# Fitting an antibody to the surface of a bacterial cupin

The site on this bacterial cupin domain-containing protein poses a problem of mixed chemistry. Prolines, alanines, valines and phenylalanines offer nonpolar surface, but acidic side chains and exposed backbone lie among them. The binder, an antibody Fv, has to cover the greasy parts without leaving polar groups stranded away from water. All structures and binding effects described here are computed, and none is measured.

Target sequence: MLTNPFTGQTIEFLSEDEGLLVMESSYRPGGAPAPAHLHPSQEERFTVLSGAVETVIDGEPRTLREGDELVISAGTPHVFGGHATEPGTVRWEVRPALRTREFFERLHAALEGNADPDAPGSQEAIAAFDFADYEDVFRAT

Starting antibody: VH: EVQLQQSGAELVKPGASVKLSCTASGFTITSYYMHWVKQRPEQGLEWIGRIFPGNGFIKYDPKFQGKATITADTSSNSAYLQLSSLTSEDTAVYYCSRTSYFVPEWYWGQGTLVTVSA VL: DIQMTQSPSSLSASLGGKVTITCKASQDLLGLFAWYQHKPGKGPRLLIHYASRLQPGIPSRFSGSGSGRDYSFSISNLEPEDIATYYCLQDLFEDTFGGGTKLEIK

A model of the two together, with the target as the first chain:
């Protein structure tokens, strides 16, 4: 399980079969979202398992609550994060998976390094990560 | 040590173009947003736009569309702002800035004064 | 496009006093909201991010609050070093500064 040390978001990898990556993610109340981004060739599906989450897709904000589903098509800029006052948990599906798991694992190693730059291995983890290596799965906008 | 070193002051004539540079040291620009911000006296800070050099995505404030062109050169670890068809309204200090994708902490260059004078 | 309305445009206050500055956004910002201090000849300095989280090294007399579309920023126990222009910033999709508030201390 990966944890973002700055926001408290968690990611648990559940399965990867036939190019479908399935994850479970949790969000703290008031947890800042990842800034706007897109996935150039991947579709995402979110199913809210409990609580609430917030999203902005093409400038339109929405609150999603338990039982709601959201599909984000490839190439669509979006923001997705925690609700201001409620925790939230989602099932998160990505198709095709590509290197998405590797991306998050390397990203979180760099986040941990940035959170404790003097710890053993932190500078190596920071230096090993470059968004340019992952243009196939993630593009900041 | 994170540093953004901007090119020197420019004195230019109306109708001309100018290209400003911002060279980063202490980090690699491909993992960060590089911004350009305009400041005229009494008008506050105006965001011009940003580039994410790692993927080449560029976003402009609509009022700078056609006026500003933002580019980056990853081999020189530099970002650039070109201003075209200069008028007196373009006289300002122009800052480059870096933000992390994960934390909205801005590091700023020293600014470049552009003076448009007939 | 997101519009930011910052009020007031200028303030005059006494040493040791308190001031409050507000920003209103045209849509919900999901907490992607910050306050900056800007002094002439220097780049802007981040004071508060995520609406209320004070940056390391910033005195606790600075505070921020708000959510959704309505955000406020306060300085208590005003000191001479607080003379500056203060800006709100939203960074949801594009980065938009508020119009700024020039603080003078008498």
């Amino acid at each position: 399980m990966l944890t973002n040390p700055f926001t408290g978001q968690t990611i648990e990898f559940l399965s990867e079969d036939e190019g479908l990556l399935v994850m479970e993610s949790s969000y703290r109340p008031g947890g800042a979202p990842a800034p706007a981004h897109l996935h150039p060739s991947q579709e995402e599906r979110f199913t809210v398992l409990s609580g609430a989450v917030e999203t902005v897709i093409d400038g339109e904000p929405r609150t999603l609550r338990e039982g709601d589903e959201l599909v984000i098509s490839a190439g669509t800029p979006h923001v997705f994060g925690g609700h201001a006052t409620e925790p939230g948990t989602v099932r998160w599906e990505v198709r095709p998976a590509l290197r998405t798991r590797e991306f998050f694992e390397r990203l979180h190693a760099a986040l941990e390094g940035n959170a404790d730059p003097d710890a053993p291995g932190s500078q190596e983890a920071i230096a090993a990560f470059d968004f340019a290596d992952y243009e196939d799965v993630f593009r900041a906008t | 040590e994170v540093q953004l070193q901007q090119s020197g002051a420019e004195l230019v004539k109306p109708g001309a173009s100018v290209k400003l540079s911002c060279t980063a040291s202490g980090f690699t620009i491909t993992s960060y947003y590089m911004h350009w911000v305009k400041q005229r006296p009494e008008q506050g800070l105006e965001w011009i736009g940003r580039i994410f050099p790692g993927n080449g995505f560029i976003k402009y404030d609509p009022k700078f569309q056609g006026k500003a062109t933002i580019t980056a050169d990853t081999s020189s670890n530099s970002a650039y702002l070109q201003l075209s068809s200069l008028t007196s309204e373009d006289t300002a200090v122009y800052y480059c800035s870096r933000t992390s994708y994960f934390v909205p902490e801005w590091y700023w260059g020293q600014g470049t004064l552009v003076t448009v004078s007939a | 496009d997101i519009q930011m309305t910052q009020s007031p445009s200028s303030l005059s206050a006494s040493l040791g006093g308190k001031v409050t500055i507000t920003c209103k956004a045209s849509q919900d910002l999901l907490g992607l909201f910050a306050w900056y201090q800007h002094k002439p000849g220097k780049g802007p300095r981040l004071l508060i991010h995520y609406a209320s989280r004070l940056q390391p090294g910033i005195p606790s007399r600075f505070s921020g609050s708000g959510s959704g579309r309505d955000y406020s920023f306060s300085i208590s126990n005003l000191e001479p070093e607080d003379i500056a222009t203060y800006y709100c910033l939203q960074d949801l999709f594009e980065d938009t500064f508020g119009g700024g508030t020039k603080l003078e201390i008498k």

Numbering is sequential along each chain and follows no antibody scheme. Antibody residues and substitutions carry VH or VL; all other residues belong to the target. Each step builds on the best design so far and is compared with it.

## The light chain over Pro33 and Val56

Does VL Q27L/L30Y sacrifice binding strength? Yes, a great deal of it, by prediction. VL Gln27 only grazes Val56 and Gly59, while VL Leu30 rests against Pro33, Glu54 and Val56. The variant has no reliable modelled placement, so its contacts cannot explain the loss. The starting design stays.

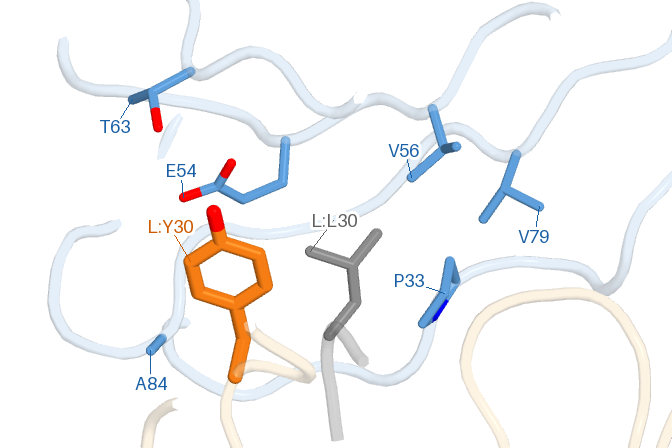
VL L30Y, laid onto the earlier pose near Pro33, Glu54 and Val56, with the old side chain gray, the new one orange and target residues blue. Each close-up shows one of several predicted models, with close polar atoms joined by dashes; a bond that most other predictions lack is treated as absent in the text.

Does VL L30W/L32Y rate as positive, negative or null for predicted affinity? Negative, most likely. VL Trp30 keeps the leucine's partners, adds Ala32, Val79 and Gly81, and hydrogen-bonds to the Gly82 backbone. VL Tyr32 adds a bond to the backbone of Pro33. However, VH Tyr101 loses its hydrogen bond to His37 and VL Leu92 leaves Val56. The bulky rings may gain their contacts at the expense of the fit elsewhere, and both are dropped.

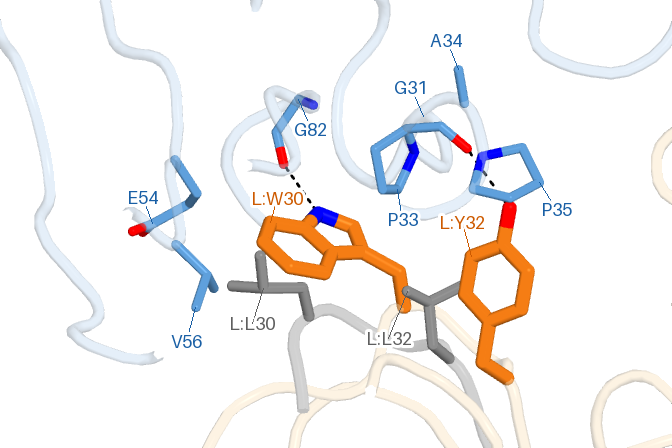
VL L30W/L32Y beside Pro33, Glu54, Val56 and Gly82.

Would VH Y33I with VL Y50F/L92W be a stronger or a weaker candidate? Much weaker, the model suggests. Beforehand, VH Tyr33 covers Ala140 and Thr141, VL Tyr50 meets Ala32, and VL Leu92 lies on Val56 and Val79. Tryptophan may be too large for that valine patch, but no dependable complex emerges to show it. The starting design remains.

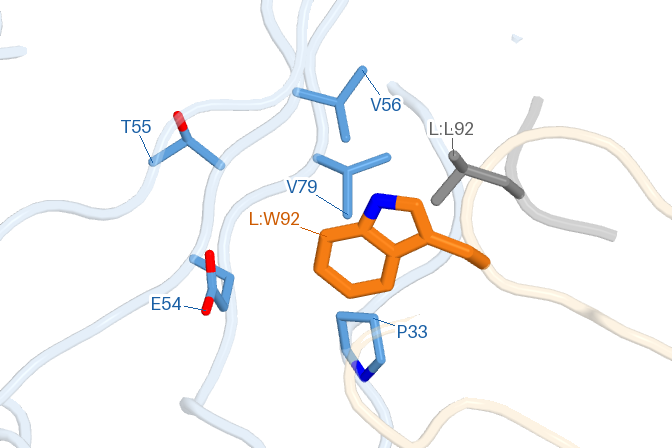
VL L92W near Val56 and Val79.

## Around Ala140, Val79 and Gln123

Is VH F52I with VL D91Q an improvement over the best design so far? Yes, a predicted improvement, and both carry forward. VH Phe52 touches Phe131 and Ala140, whereas the smaller isoleucine touches Ala140 and Thr141. VL position 91 has no steady contact in either form. The antibody shifts, giving up the hydrogen bonds from VH Thr30 and VH Ser31 to Asp130. In return VH Phe102 reaches Pro35, VH Val103 reaches Gln123 and VL Pro56 reaches Asp118. The new seating may be what helps.

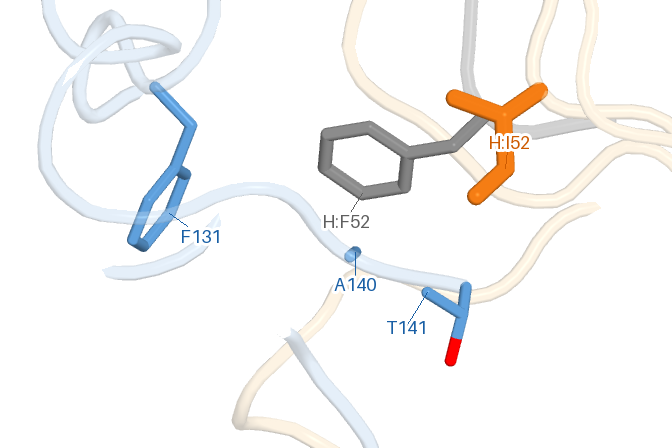
VH F52I among Phe131, Ala140 and Thr141.

Does VH Y33N with VL L32I/F93R strengthen binding? No, predicted binding gets far weaker, and the set is discarded. VH Tyr33 now has only glancing contacts, but VL Leu32 leans on Pro33 and VL Phe93 covers Ala36, Val56, Gly59 and Val79. A charged arginine plausibly suits that nonpolar patch badly, though the variant cannot be placed with confidence.

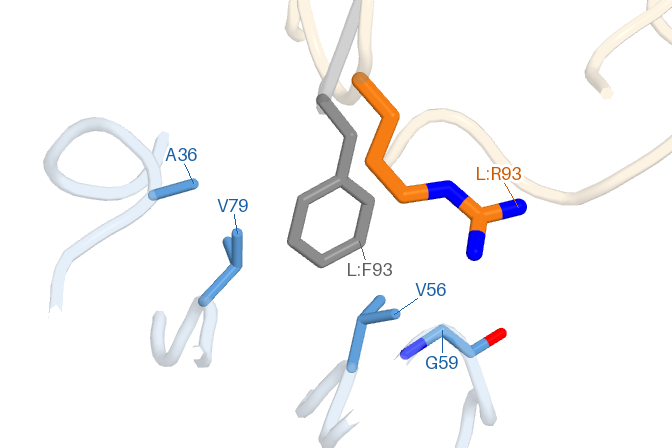
VL F93R, laid onto the earlier pose near Ala36, Val56, Gly59 and Val79.

Does VH S31V/Y32H/V103Y give up binding strength? No, predicted strength is preserved. VH Val31 firms up a faint contact with Phe131, and VH His32 meets Ala127 as the tyrosine does. VH Tyr103 keeps Phe6 and Gln123, trades Ile126 for Pro117 and Ser122, and bonds to the Ser122 backbone. The extra contact brings no net benefit, so nothing is kept.

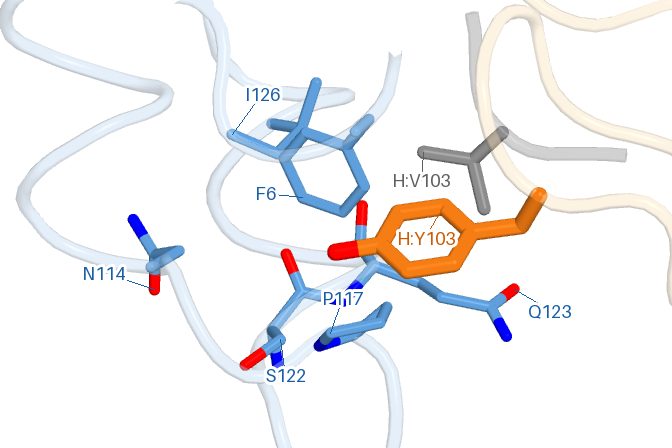
VH V103Y near Phe6, Pro117, Ser122 and Gln123.

Is VH R50N/V103L with VL L54N positive, negative or null for computed affinity? Null, most likely, and it is not adopted. VH Leu103 has the valine's partners, Phe6, Gln123 and Ile126, and VL Asn54 loses just a marginal contact with Asp118. VH Asn50 forfeits the arginine's bond to the Thr141 backbone, but VH Lys59 forms one there, perhaps compensating.

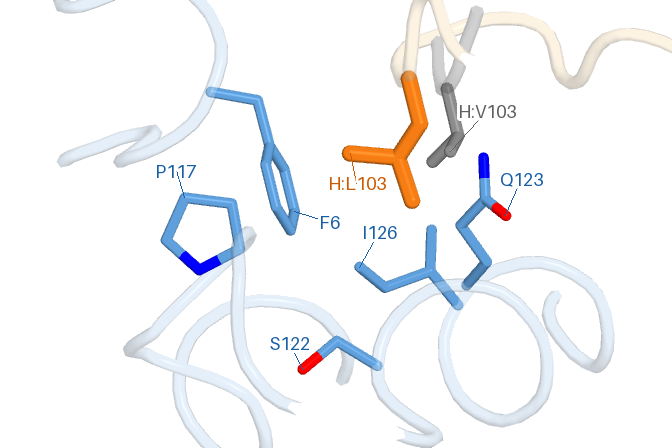
VH V103L beside Phe6, Gln123 and Ile126.

## Phe131, the target's C-terminus and the flanking patches

Would VH G54Y/Y101L with VL F93M make a stronger or a weaker candidate? Stronger, it seems from the prediction, and it becomes the best design so far. Where glycine offers no steady contact, VH Tyr54 lies against Phe131 and Ala132 and hydrogen-bonds to the Ala140 backbone. VH Leu101 retains Phe131 and Ala140. Flexible, nonpolar VL Met93 keeps Ala36, Val56 and Val79 while exchanging Gly59 for Pro77. VL His49 also gains a bond to Asp118. Filling the space beside Phe131 is an attractive explanation, but the substitutions are not tested apart.

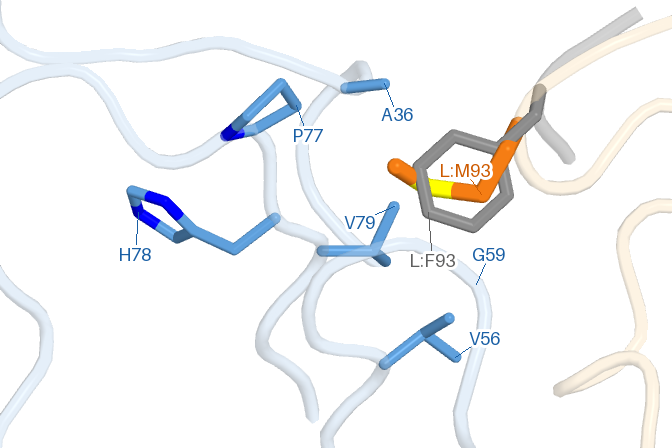
VL F93M among Ala36, Val56, Pro77 and Val79.

Does VH F57G/S100D with VL L32G improve on the best design so far? No, it is predicted to fall behind and is set aside. The glycines remove the contact of VH Phe57 with Thr141 and most of that of VL Leu32 with Pro33. VH Asp100 brushes Asn114 where serine brushes Gln123. The antibody moves, gaining a bond from VH Ser31 to Asp130 but losing the one from VL His49 to Asp118. Stripping away nonpolar surface probably contributes.

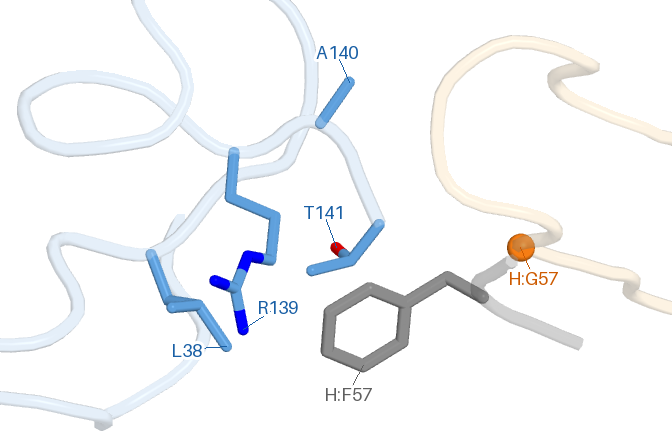
VH F57G near Leu38, Ala140 and Thr141.

Does VH N55S/L101Y with VL L32Q tighten binding? No, modelled binding gets weaker, so none is retained. VH Tyr101 adds Pro35 to the leucine's contacts, and VL Gln32 still meets Pro33, though with a polar side chain. Shorter VH Ser55 only skims Glu135, losing the asparagine's contact with Arg139 and its bond to the Ala140 backbone. VH Tyr54 loses its bond there too, which suggests a loosened hold on the target's tail.

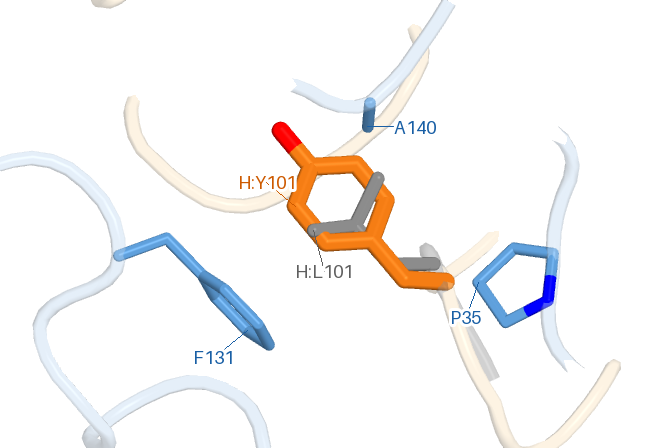
VH L101Y beside Pro35, Phe131 and Ala140.

Does VH L101Q with VL L30H/M93L sacrifice binding strength? Yes, the predicted sacrifice is large, and the set is rejected. Polar side chains replace the leucines over Phe131 and Ala140 and over Pro33 and Val56, while a branched leucine replaces methionine by Val79. Burying polar groups may be costly here, but the model settles on no trustworthy arrangement.

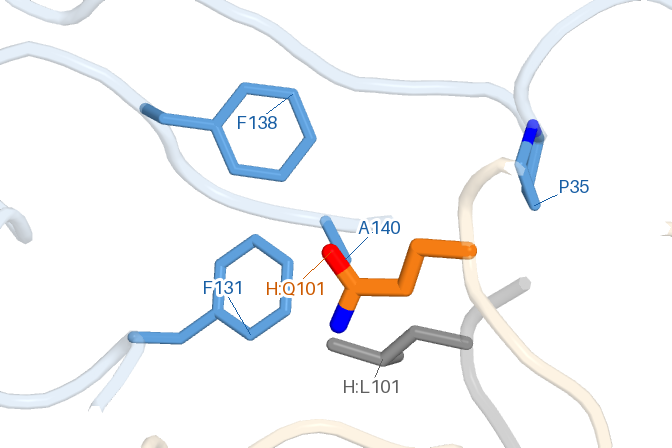
VH L101Q near Pro35, Phe131 and Ala140.

How does VH S31K/F57Y/F102Y rate for predicted affinity: positive, negative or null? Null, most likely, leaving the best design so far in place. VH Lys31 remains peripheral, like the serine, and VH Tyr57 keeps Thr141. VH Tyr102 holds Pro35, Ile126 and Phe131 and extends to Phe6, Thr7 and Ala34, so an added hydroxyl seems tolerable. Against that, VH Tyr32 leaves Ala127 and VH Tyr54 loses its bond to Ala140.

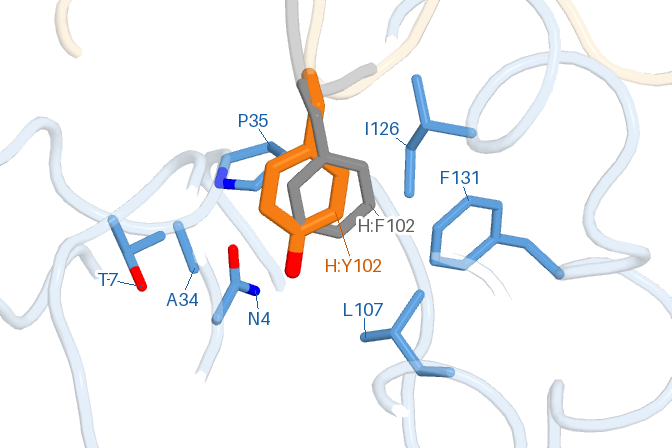
VH F102Y among Thr7, Pro35, Ile126 and Phe131.

Would VH I52V/L101F with VL R53V be a stronger or a weaker candidate? Neither; it seems equivalent in the model and is not kept. VH Val52 still meets Ala140 and Thr141, and VH Phe101 still meets Phe131 and Ala140. VL Val53 loses the arginine's faint contacts around Asp118. New backbone bonds form at Ala127 and Phe138, while VL His49 releases Asp118. Both VH positions appear to accept more than one nonpolar shape.

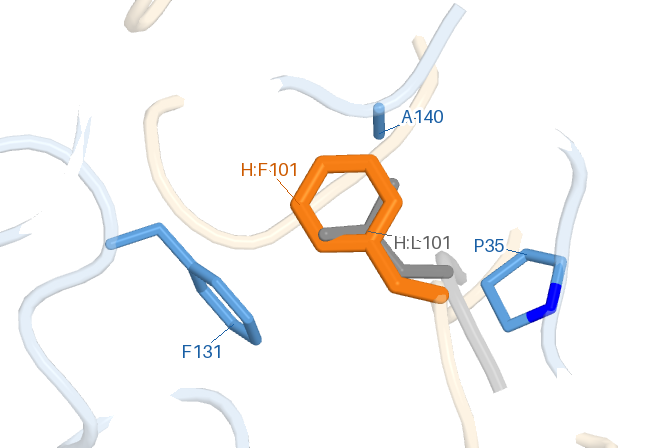
VH L101F beside Pro35, Phe131 and Ala140.

## The acidic margins and the nonpolar centre

Is VH Y32F/E105K with VL Y50W an improvement over the best design so far? Yes, by prediction, and all are carried forward. VH Lys105 gives up the glutamate's hydrogen bond to Gln123 for a salt bridge with Asp118, and VH Ser100 now bonds to Gln123. The broad ring of VL Trp50 extends from Ala32 to Phe6 and Pro117. VH Phe32 adds Gln123 and Glu124 to Ala127. Charge pairing and wider coverage could both outweigh the few contacts lost around Phe131 and the tail.

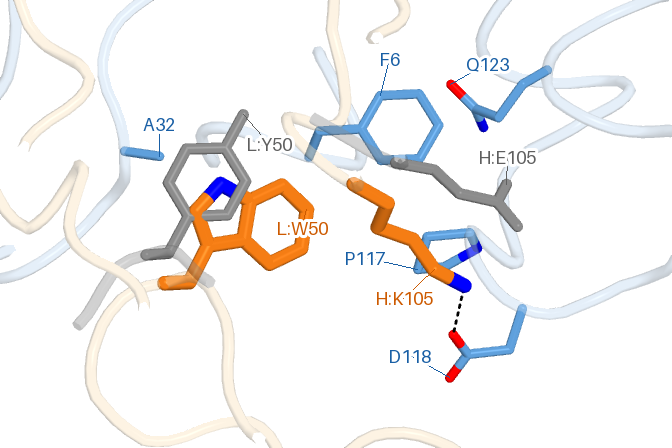
VL Y50W and VH E105K near Phe6, Ala32, Pro117, Asp118 and Gln123.

Does VH G26Y/F57W with VL D28L strengthen binding? Yes, predicted binding strengthens, and this becomes the best design so far. VH Trp57 keeps Thr141 and reaches Leu38 and Pro77 as well. VL Asp28 sits close to the like-charged Glu54, so leucine probably relieves a repulsion, although it touches the target only lightly. VH Tyr26 makes no steady contact where glycine grazes Glu124, and its role is unexplained.

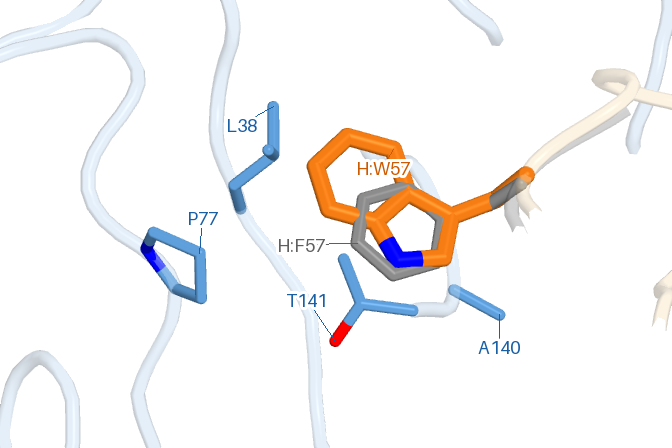
VH F57W among Leu38, Pro77, Ala140 and Thr141.

Does VH Y33E/F102N with VL L32D cost binding strength? Yes, heavily, according to the prediction, and it is discarded. VH Phe102 sits in a nonpolar cluster of Phe6, Pro35, Leu107, Leu111, Ile126 and Phe131, which small, polar asparagine would likely fill poorly. Acids also replace VH Tyr33 at Thr141 and VL Leu32 at Pro33. With no credible modelled complex, the blame cannot be divided.

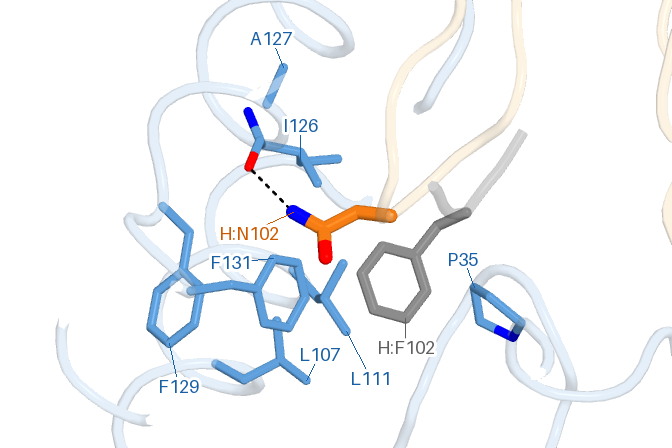
VH F102N near Pro35, Leu107, Leu111, Ile126 and Phe131.

Is VH Y54F/V103L with VL L28D positive, negative or null for predicted affinity? Strongly negative, most likely, and it is not kept. VH Phe54 lacks the hydroxyl that presumably bonds to the Ala140 backbone, and VL Asp28 restores an acid near Glu54. VH Leu103 adds bulk beside Phe6, Pro117 and Gln123. Yet earlier designs tolerate that leucine, that acid and the loss of that bond. The variant's placement is too uncertain to explain so large a drop.

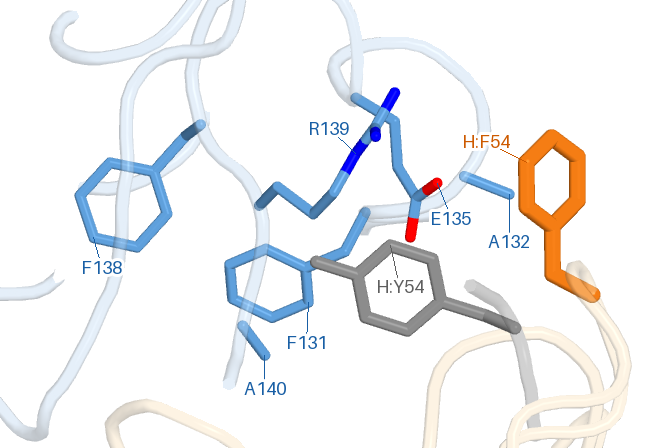
VH Y54F beside Phe131, Ala132, Glu135 and Ala140.

## What this surface asks of a binder

The best design overall carries VH G26Y/Y32F/F52I/G54Y/F57W/Y101L/E105K and VL D28L/Y50W/D91Q/F93M. It is predicted to bind far better than the start, with a confidently modelled interface.

Final antibody: VH: EVQLQQSGAELVKPGASVKLSCTASYFTITSFYMHWVKQRPEQGLEWIGRIIPYNGWIKYDPKFQGKATITADTSSNSAYLQLSSLTSEDTAVYYCSRTSLFVPKWYWGQGTLVTVSA VL: DIQMTQSPSSLSASLGGKVTITCKASQLLLGLFAWYQHKPGKGPRLLIHWASRLQPGIPSRFSGSGSGRDYSFSISNLEPEDIATYYCLQQLMEDTFGGGTKLEIK

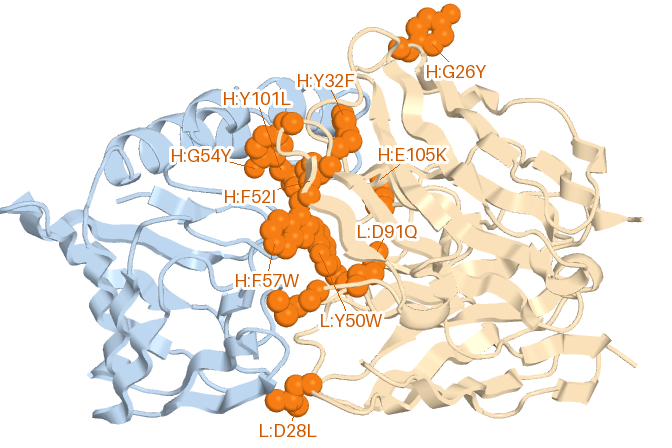
The whole final complex, with the target pale blue, the antibody pale orange and side chains that differ from the start as orange spheres.

Because substitutions come in groups, advice on single positions is inference. The predictions favor an aromatic ring at VH 102, in the cluster around Leu107, Ile126 and Phe131, with nonpolar side chains at VH 101 and VH 52. Along the target's tail they favor VH Tyr54 and VH Asn55, both bonding to the Ala140 backbone. Tryptophans at VH 57 and VL 50 widen the coverage, while VL Leu30, VL Leu32, VL Leu92 and VL Met93 suit the surface from Pro33 to Val79.

At the acidic margins, the predictions favor positive partners: VH Lys105 and VL Arg53 for Asp118, and VH Arg98 for Glu124. They disfavor an acid near Glu54, polar groups in the nonpolar centre and glycines in place of contacting side chains. Every variant that replaces VH Tyr33, VL Leu30 or VL Leu32 fares worse in the model, even when larger rings add contacts, so those residues are best left in place.